# Side-chain choices in a minibinder for a YscG family protein

The target is a type III secretion protein of the YscG family, from Vibrionaceae.

Target sequence: MNKEMHLLLAEVGLMATGIHRHQEAETIAEYLDSQGVEESVVAMIRALNLMNRGLYQEAHAFLEPLCASLPNLVSLAALAAGKAGLKSKAEYWLDIALKGSGEDQAFSMSFSQDLRSL

Starting binder sequence: MKEIIIKFLEKLLAKETDPKRREGLEIMIEYMKAKTQKEVDAAVKKYEDMDEPFYLFYGGFLPPPRKN

A model of the two together, with the target as the first chain:
Amino acid sequence: MNKEMHLLLAEVGLMATGIHRHQEAETIAEYLDSQGVEESVVAMIRALNLMNRGLYQEAHAFLEPLCASLPNLVSLAALAAGKAGLKSKAEYWLDIALKGSGEDQAFSMSFSQDLRSL
Amino acid sequence: MKEIIIKFLEKLLAKETDPKRREGLEIMIEYMKAKTQKEVDAAVKKYEDMDEPFYLFYGGFLPPPRKN
Repeated sequence: MNKEMHLLLAEVGLMATGIHRHQEAETIAEYLDSQGVEESVVAMIRALNLMNRGLYQEAHAFLEPLCASLPNLVSLAALAAGKAGLKSKAEYWLDIALKGSGEDQAFSMSFSQDLRSL
Repeated sequence: MKEIIIKFLEKLLAKETDPKRREGLEIMIEYMKAKTQKEVDAAVKKYEDMDEPFYLFYGGFLPPPRKN
């Protein structure tokens, strides 16, 4: 299925943000959005692109309204808030993420590990 | 849009030394270059035939793709 190829490309987009290829990351996000890829995946690429540019408050502002309908973004919102210095918001988002479903909980635990290592 | 992505994938492939990651990058490039549904299906089949789902984990932000 094309879905698996699109998720693989999404991982490349996330890597692009991490190696500071921000234009390529945004181009990948735009392409995946045009192909109907899940909104939360596209949002993750875009939010991480902002964060890896140092734009943490913008990333949190982008993610915050999406968390109600896309709960798998909550852990990323916690990270963005923490990096932006919004400690109370970060704790609020992390508490929500850690109380979520098993899938959300596993993802949140991975994020909690990354936060501790930073 | 595809041209930018293909060029980026080719740059990644040029630097990649892990055989599994290289195979995944080559399949992605084939997928992105495909102009016909037959070519798309061929690239998808190659990905499905890999022993294990390809992951580009550079920071652990995404879980492995779900199989179900």

All structures and outcomes here are computed predictions, and none has been tested in the laboratory.

## 1. F8Y+M32V

What happens when binder Phe8 gains a hydroxyl and Met32 shortens to valine? The pair is predicted to impair binding, so the starting design remains the template, the best design so far, on which the next variant is built.

Phe8, in helix 1, sits among target Val12, Ala16, Ile19, Arg21, Glu24 and Ile28, while Met32, in helix 2, rests against target Tyr31. The variant cannot be placed reliably. Burying a hydroxyl may be costly, but either mutation could be responsible.

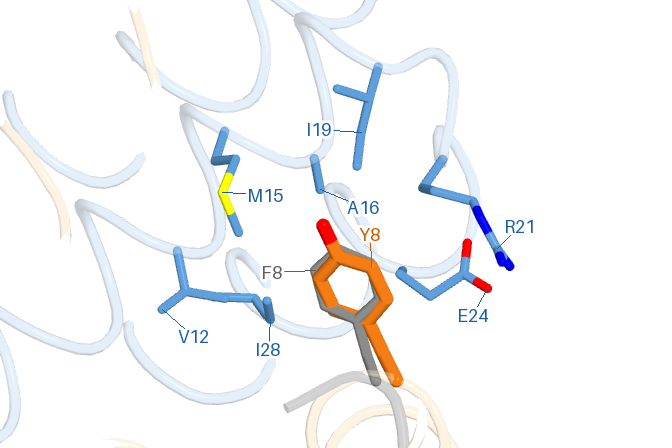
F8Y among target Val12, Ala16, Ile19 and Ile28, with the old side chain gray, the new one orange and target residues blue. In every panel, a dashed line is a polar contact in that particular model; only those that persist from model to model count as bonds in the text.

## 2. Y31W

Does a larger ring suit binder position 31, in helix 2? Y31W is predicted to improve binding and joins the template.

Tyrosine lies against target Asn2, Met5 and His6, with a hydrogen bond to His6. Tryptophan keeps these neighbors, bonds to Asn2 instead and also reaches target Leu9. The added hydrophobic contact plausibly explains the gain in this setting.

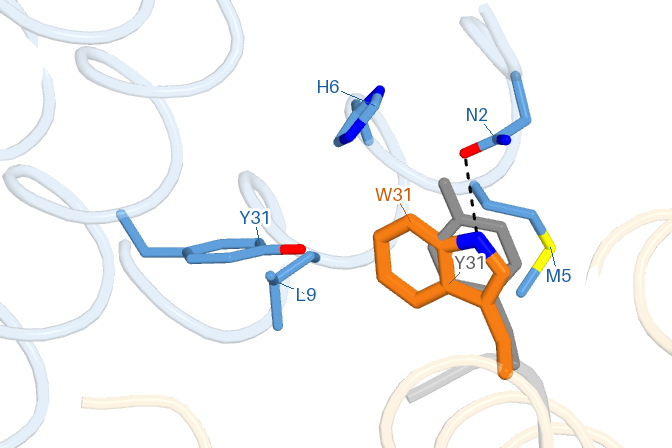
Y31W beside target Asn2, Met5, His6 and Leu9.

## 3. I27L+F61K

What follows from leucine at binder position 27 and lysine at loop position 61? Together they are predicted to be tolerated, with no real gain, and the template stays.

Either side chain at 27 only grazes target Met5. Phe61 lies on target Leu48 and Leu79, whereas Lys61 merely brushes target Glu103. The binder also shifts, which may offset the lost hydrophobic contact.

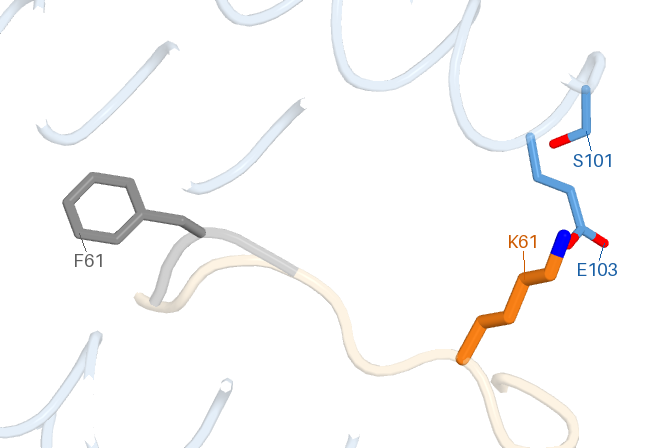
F61K near target Ser101 and Glu103, with the old binder overlaid on the new pose.

## 4. L9P+F54E

How does the binder respond to proline in place of Leu9 and glutamate in place of Phe54? This variant is predicted to be severely damaging and is dropped.

Binder Leu9 contacts target Val12, and Phe54 contacts target Leu8. With both replaced, no dependable complex emerges. Proline probably disrupts helix 1, and glutamate brings charge to a greasy surface, though their effects cannot be separated.

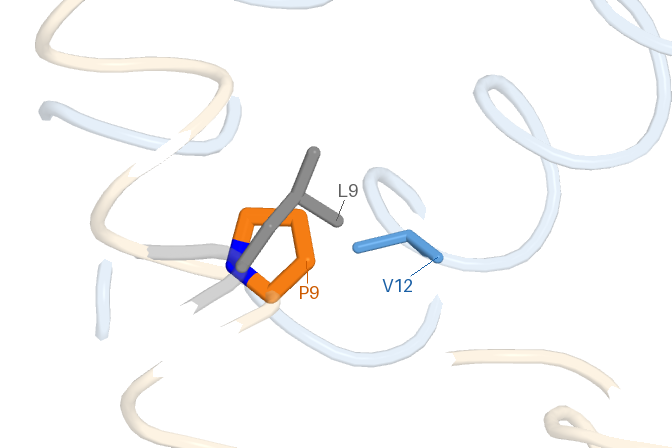
L9P beside target Val12.

## 5. V44Y+L56R

What do tyrosine at binder position 44 and arginine at 56 bring? They are predicted to leave binding about the same and are not kept.

Val44, in helix 3, touches target Asn2. Tyr44 instead lies on target Met1 and Met5, hydrogen bonding to Glu4 and the Met1 backbone. Leu56 contacts target Val12 and Met15 and makes a backbone hydrogen bond to Glu11, all of which Arg56 trades for packing and a salt bridge with Glu11. As the binder shifts, its Phe61 meets target Leu14 and its Glu48 leaves the like-charged target Glu4. Gains and losses seem to cancel.

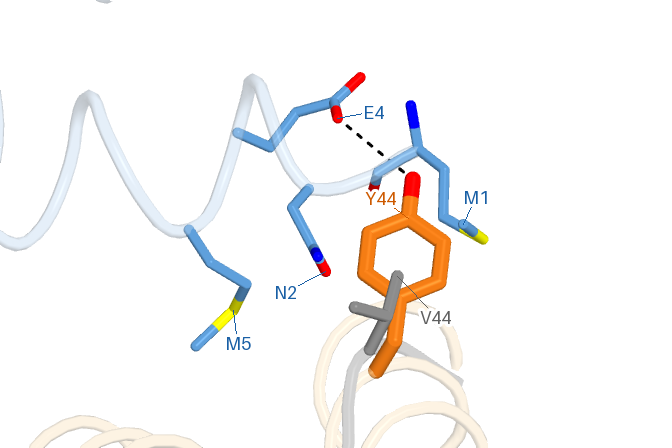
V44Y beside target Met1, Asn2, Glu4 and Met5.

## 6. M28W

Is tryptophan a match for binder position 28? M28W is predicted to impair binding greatly, so the template keeps methionine.

Met28 extends from helix 2 onto target Leu8, Leu9 and Val12. The variant has no trustworthy placement, suggesting that a rigid double ring is too bulky here, however well its hydrophobic character fits.

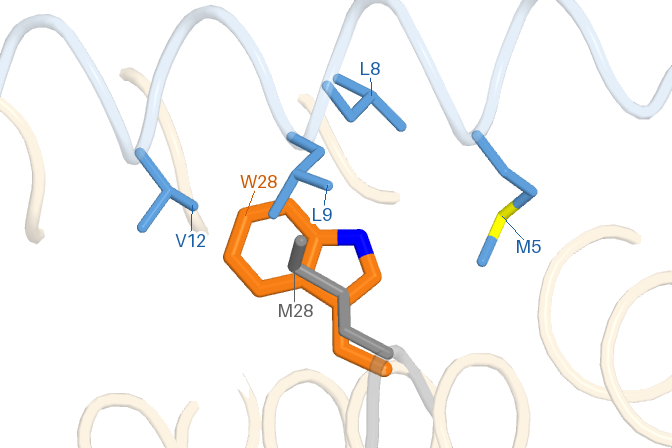
M28W facing target Met5, Leu8, Leu9 and Val12.

## 7. W31L+Y55N

Suppose binder Trp31 becomes leucine and Tyr55 becomes asparagine: what then? The combination is predicted to be highly damaging, and neither mutation is retained.

Trp31 covers target Asn2, Met5, His6 and Leu9, and loop residue Tyr55 leans on target Glu11. The variant's position is uncertain. Leucine cannot reproduce the hydrogen bond to Asn2, but losing either aromatic ring could matter.

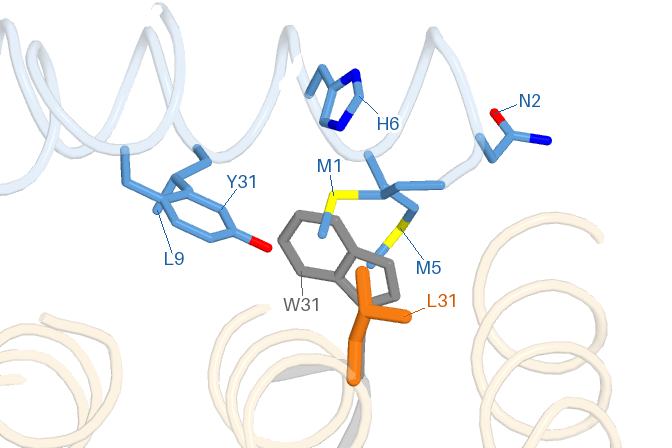
W31L near target Asn2, Met5, His6 and Leu9.

## 8. I5N+F8V

How do asparagine at position 5 and valine at 8 fare in the binder's first helix? They are predicted to impair binding sharply, leaving the template unchanged.

Ile5 nestles against target Thr27, Ile28 and Tyr31, and Phe8 fills the neighboring site between target Val12 and Ile28. No convincing arrangement is found for the variant. Making one side chain polar and shrinking the other probably erodes a continuous hydrophobic face.

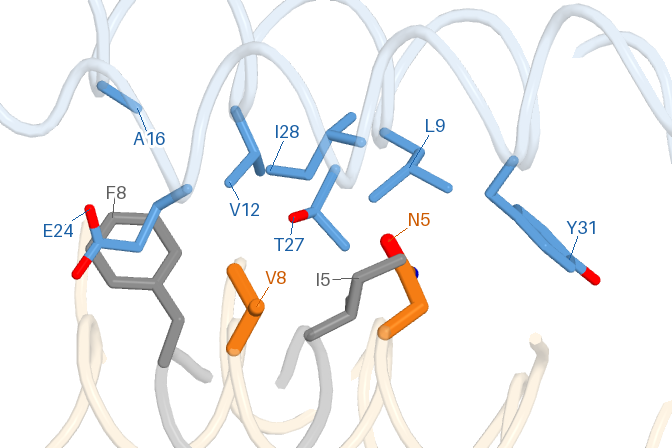
I5N+F8V opposite target Val12, Ala16, Thr27, Ile28 and Tyr31.

## 9. F8Y+M32Y

What if binder Phe8 and Met32 both become tyrosine? This pairing is predicted to be very damaging and is set aside.

In the template, Phe8 occupies its largely nonpolar site and Met32 touches target Tyr31; the variant's contacts cannot be read with confidence. Both variants containing F8Y lose ground, which casts suspicion on the hydroxyl, but both also alter Met32.

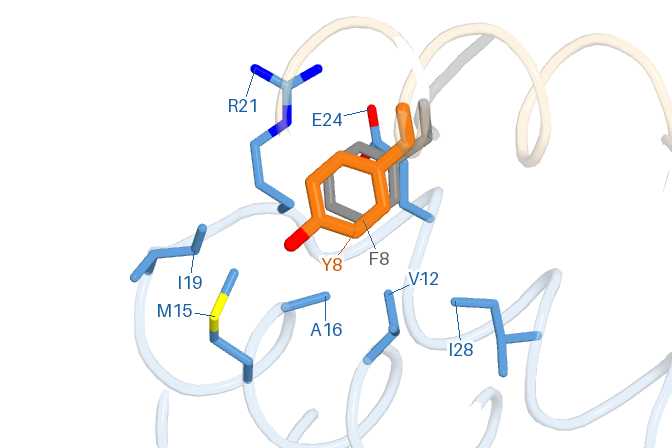
F8Y surrounded by target Val12, Met15, Ala16, Ile19, Arg21, Glu24 and Ile28.

## 10. Y58F+G59K

Does it matter if binder Tyr58 loses its hydroxyl and Gly59 becomes lysine? These loop mutations are predicted to be tolerated, without displacing the template.

Phe58 preserves the tyrosine's contact with target Met15 and adds Glu11, while Lys59 finds no lasting partner where glycine skimmed target Leu14. Elsewhere, binder Phe8 loses target Ile19. The ring at 58 may count for more than its hydroxyl.

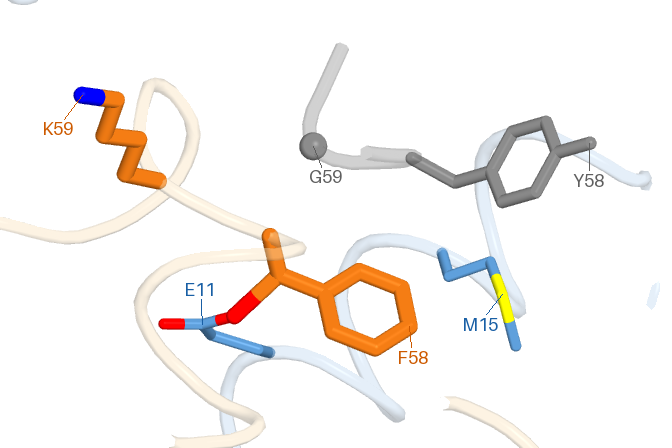
Y58F+G59K near target Glu11 and Met15, with the old binder superimposed on the new pose.

## 11. K11E+M28L

What comes of reversing the charge at binder position 11 while putting leucine at 28? The pair is predicted to be advantageous, and both mutations enter the template alongside Trp31.

Lys11 holds a positive charge near target Arg21, whereas glutamate forms a salt bridge with it. Leu28 keeps methionine's contacts with target Leu8 and Leu9 but not Val12. Binder Phe57 gains target Leu8 and Glu11, and binder Phe8 loses target Ile19. Turning repulsion into attraction is an appealing explanation, although neither mutation is tested alone.

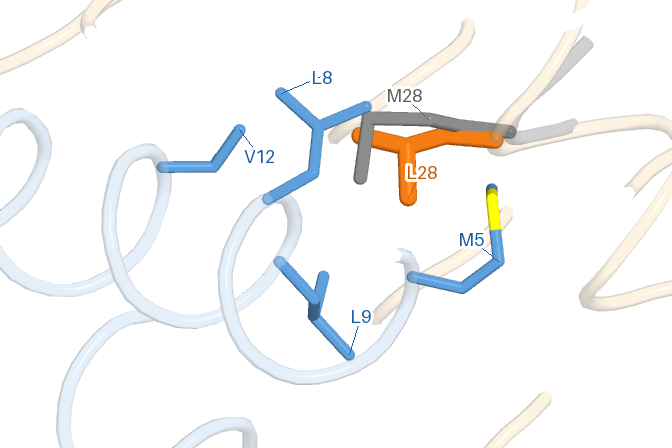
M28L facing target Met5, Leu8, Leu9 and Val12.

## 12. L12F

How does phenylalanine compare with leucine at binder position 12? L12F is predicted to impair binding, so leucine stays.

Both side chains contact target Met15, and the differences lie elsewhere. Binder Phe8 gains target Met15 and Ile19, and binder Phe54 gains target Leu8, but binder Phe57 loses target Leu8, Val12 and Met15. The larger ring may crowd Phe57 off that surface.

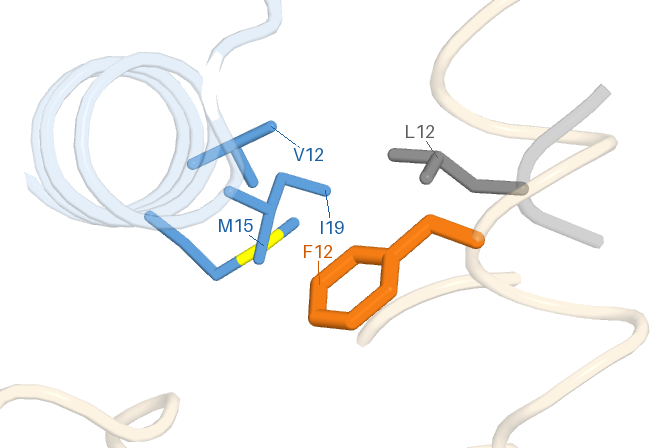
L12F beside target Val12, Met15 and Ile19.

## 13. Y58L

Can leucine stand in for binder Tyr58? The mutation is predicted to be damaging and is not adopted.

In this template, Tyr58 rests on target Glu11 and Leu14 and forms a backbone hydrogen bond to Glu11. Leu58 scarcely reaches Glu11. The binder shifts, and its Phe57, Phe61 and Leu62 lose target Leu8, Phe111 and Leu14, respectively. The ring may help seat the whole loop.

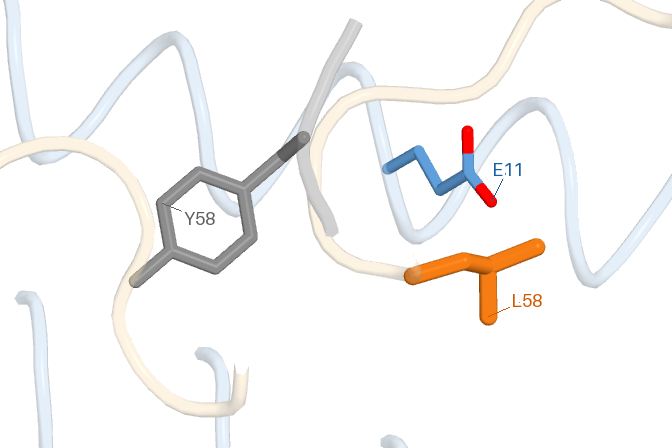
Y58L near target Glu11, with the old binder overlaid on the new pose.

## 14. Y58K

And what about lysine at the same position? Y58K is predicted to impair binding too, and the template retains tyrosine.

Lys58 makes no persistent contact, giving up target Leu14 and Glu11, hydrogen bond included. Binder Phe8 regains target Ile19, apparently too little to compensate. Alongside the leucine and phenylalanine variants, this suggests a preference for an aromatic ring.

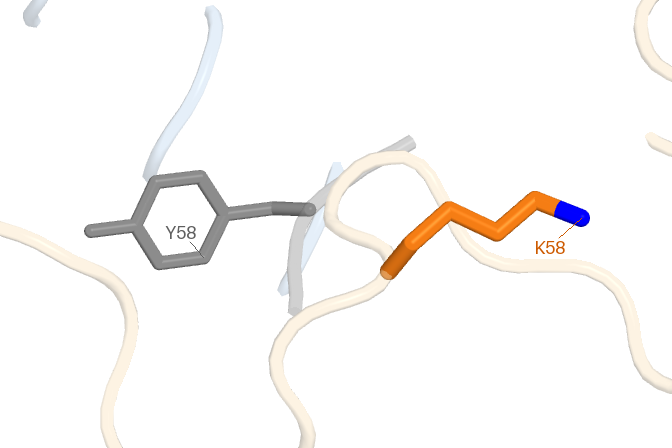
Y58K with the old binder overlaid on the new pose and no target residue near enough to draw.

## 15. I5F+Y58Q

Where do phenylalanine at binder position 5 and glutamine at 58 lead? Together they are predicted to be severely damaging, and the template stands.

Ile5 normally meets target Thr27, Ile28 and Tyr31, and Tyr58 meets target Glu11 and Leu14, but the variant yields no reliable complex. Removing the ring at 58 probably contributes. Extra bulk at 5 may add to the harm, though its share is unknown.

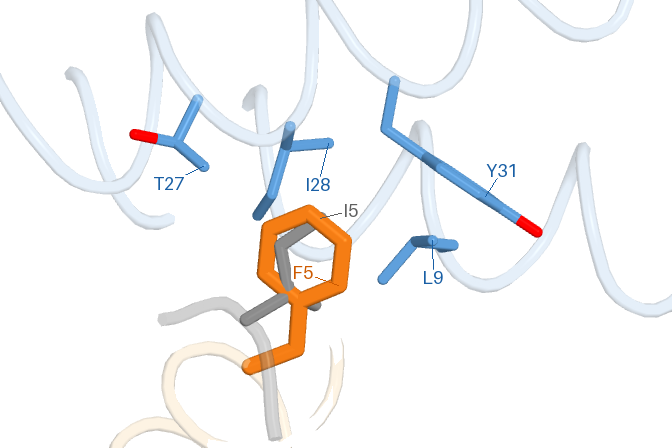
I5F opposite target Leu9, Thr27, Ile28 and Tyr31.

## 16. I5L+W31Y

What changes if binder Ile5 becomes leucine and Trp31 returns to tyrosine? The variant is predicted to be tolerated, about level with the template, and is not carried forward.

Leu5 keeps isoleucine's contacts with target Thr27, Ile28 and Tyr31, although binder Ile4 loses Thr27. Binder Tyr31 touches target Asn2, Met5 and His6 and hydrogen bonds to Asn2, as tryptophan does, while adding a bond to His6. Trp31 no longer reaches target Leu9 in this template, so its earlier advantage may have faded.

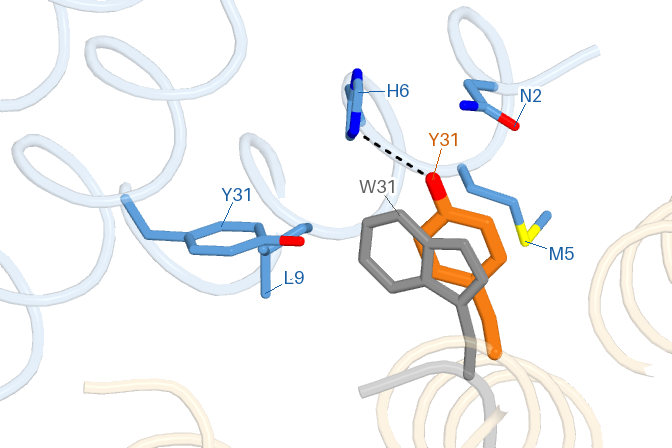
W31Y beside target Asn2, Met5, His6 and Leu9.

## 17. W31Y+R66P

How does tyrosine at binder position 31 fare with proline at 66? This combination is predicted to improve binding and becomes the template.

Binder Tyr31 hydrogen bonds to target His6 as well as Asn2, and retains tryptophan's packing against Asn2 and Met5, though not His6. Arg66 has no stable partner, and Pro66 only brushes target Leu7. The extra hydrogen bond or a stiffer tail might help, but the contacts do not settle which.

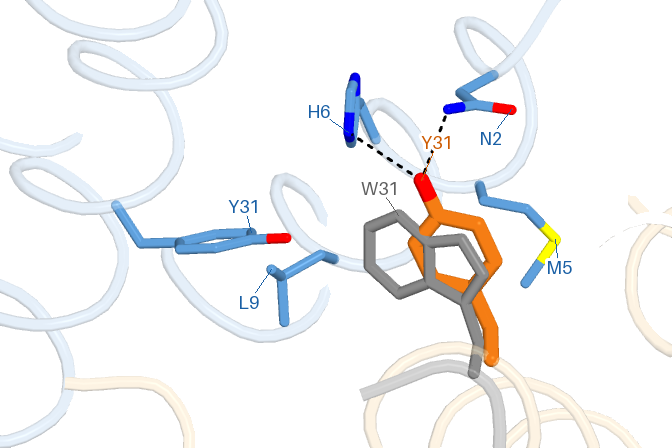
W31Y with target Asn2, Met5, His6, Leu9 and Tyr31.

## What the target asks of a binder

The best design overall is the variant from trial 17: MKEIIIKFLEELLAKETDPKRREGLEILIEYMKAKTQKEVDAAVKKYEDMDEPFYLFYGGFLPPPPKN

It differs from the start by K11E+M28L+R66P, with position 31 back at tyrosine. It is predicted to bind far better than the starting design, and its interface is modelled with confidence.

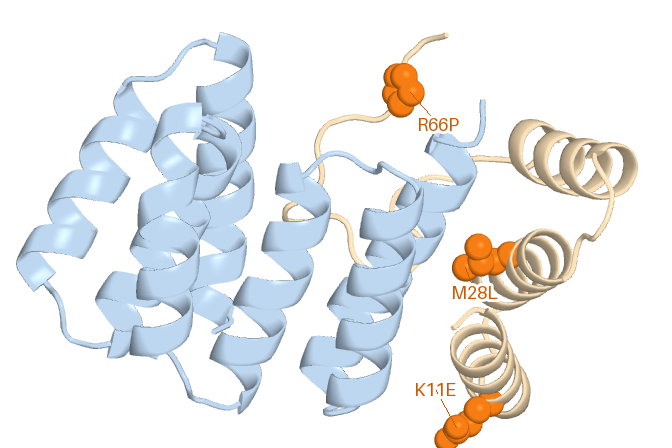
The final complex, with the target pale blue, the binder pale orange and side chains that differ from the start as orange spheres.

The predictions favor a closely fitted hydrophobic face on binder helix 1: isoleucine or perhaps leucine at 5 against target Thr27, Ile28 and Tyr31, phenylalanine at 8 between target Val12 and Ile28, and leucines at 9 and 12 against target Val12 and Met15. Glutamate at 11, opposite target Arg21, is favored together with leucine at 28, against target Leu8 and Leu9. Binder position 31 appears to need an aromatic side chain that can hydrogen bond near target Asn2 and His6.

In the binder's loop, residues 55 to 58 make backbone hydrogen bonds to target Glu11. Phe57 covers target Leu8, Val12 and Met15, and a ring is favored at 58, beside target Leu14. Binder Phe61 lies in a hydrophobic patch that includes target Leu48 and Phe111, although an earlier variant tolerates its replacement.

The predictions argue against tryptophan at binder position 28, phenylalanine at 12, and leucine or lysine at 58. With less certainty, because the mutations come in pairs, they also discourage replacing Phe8, removing the ring at 31, putting proline in helix 1, and setting polar or charged side chains against the target's hydrophobic surface.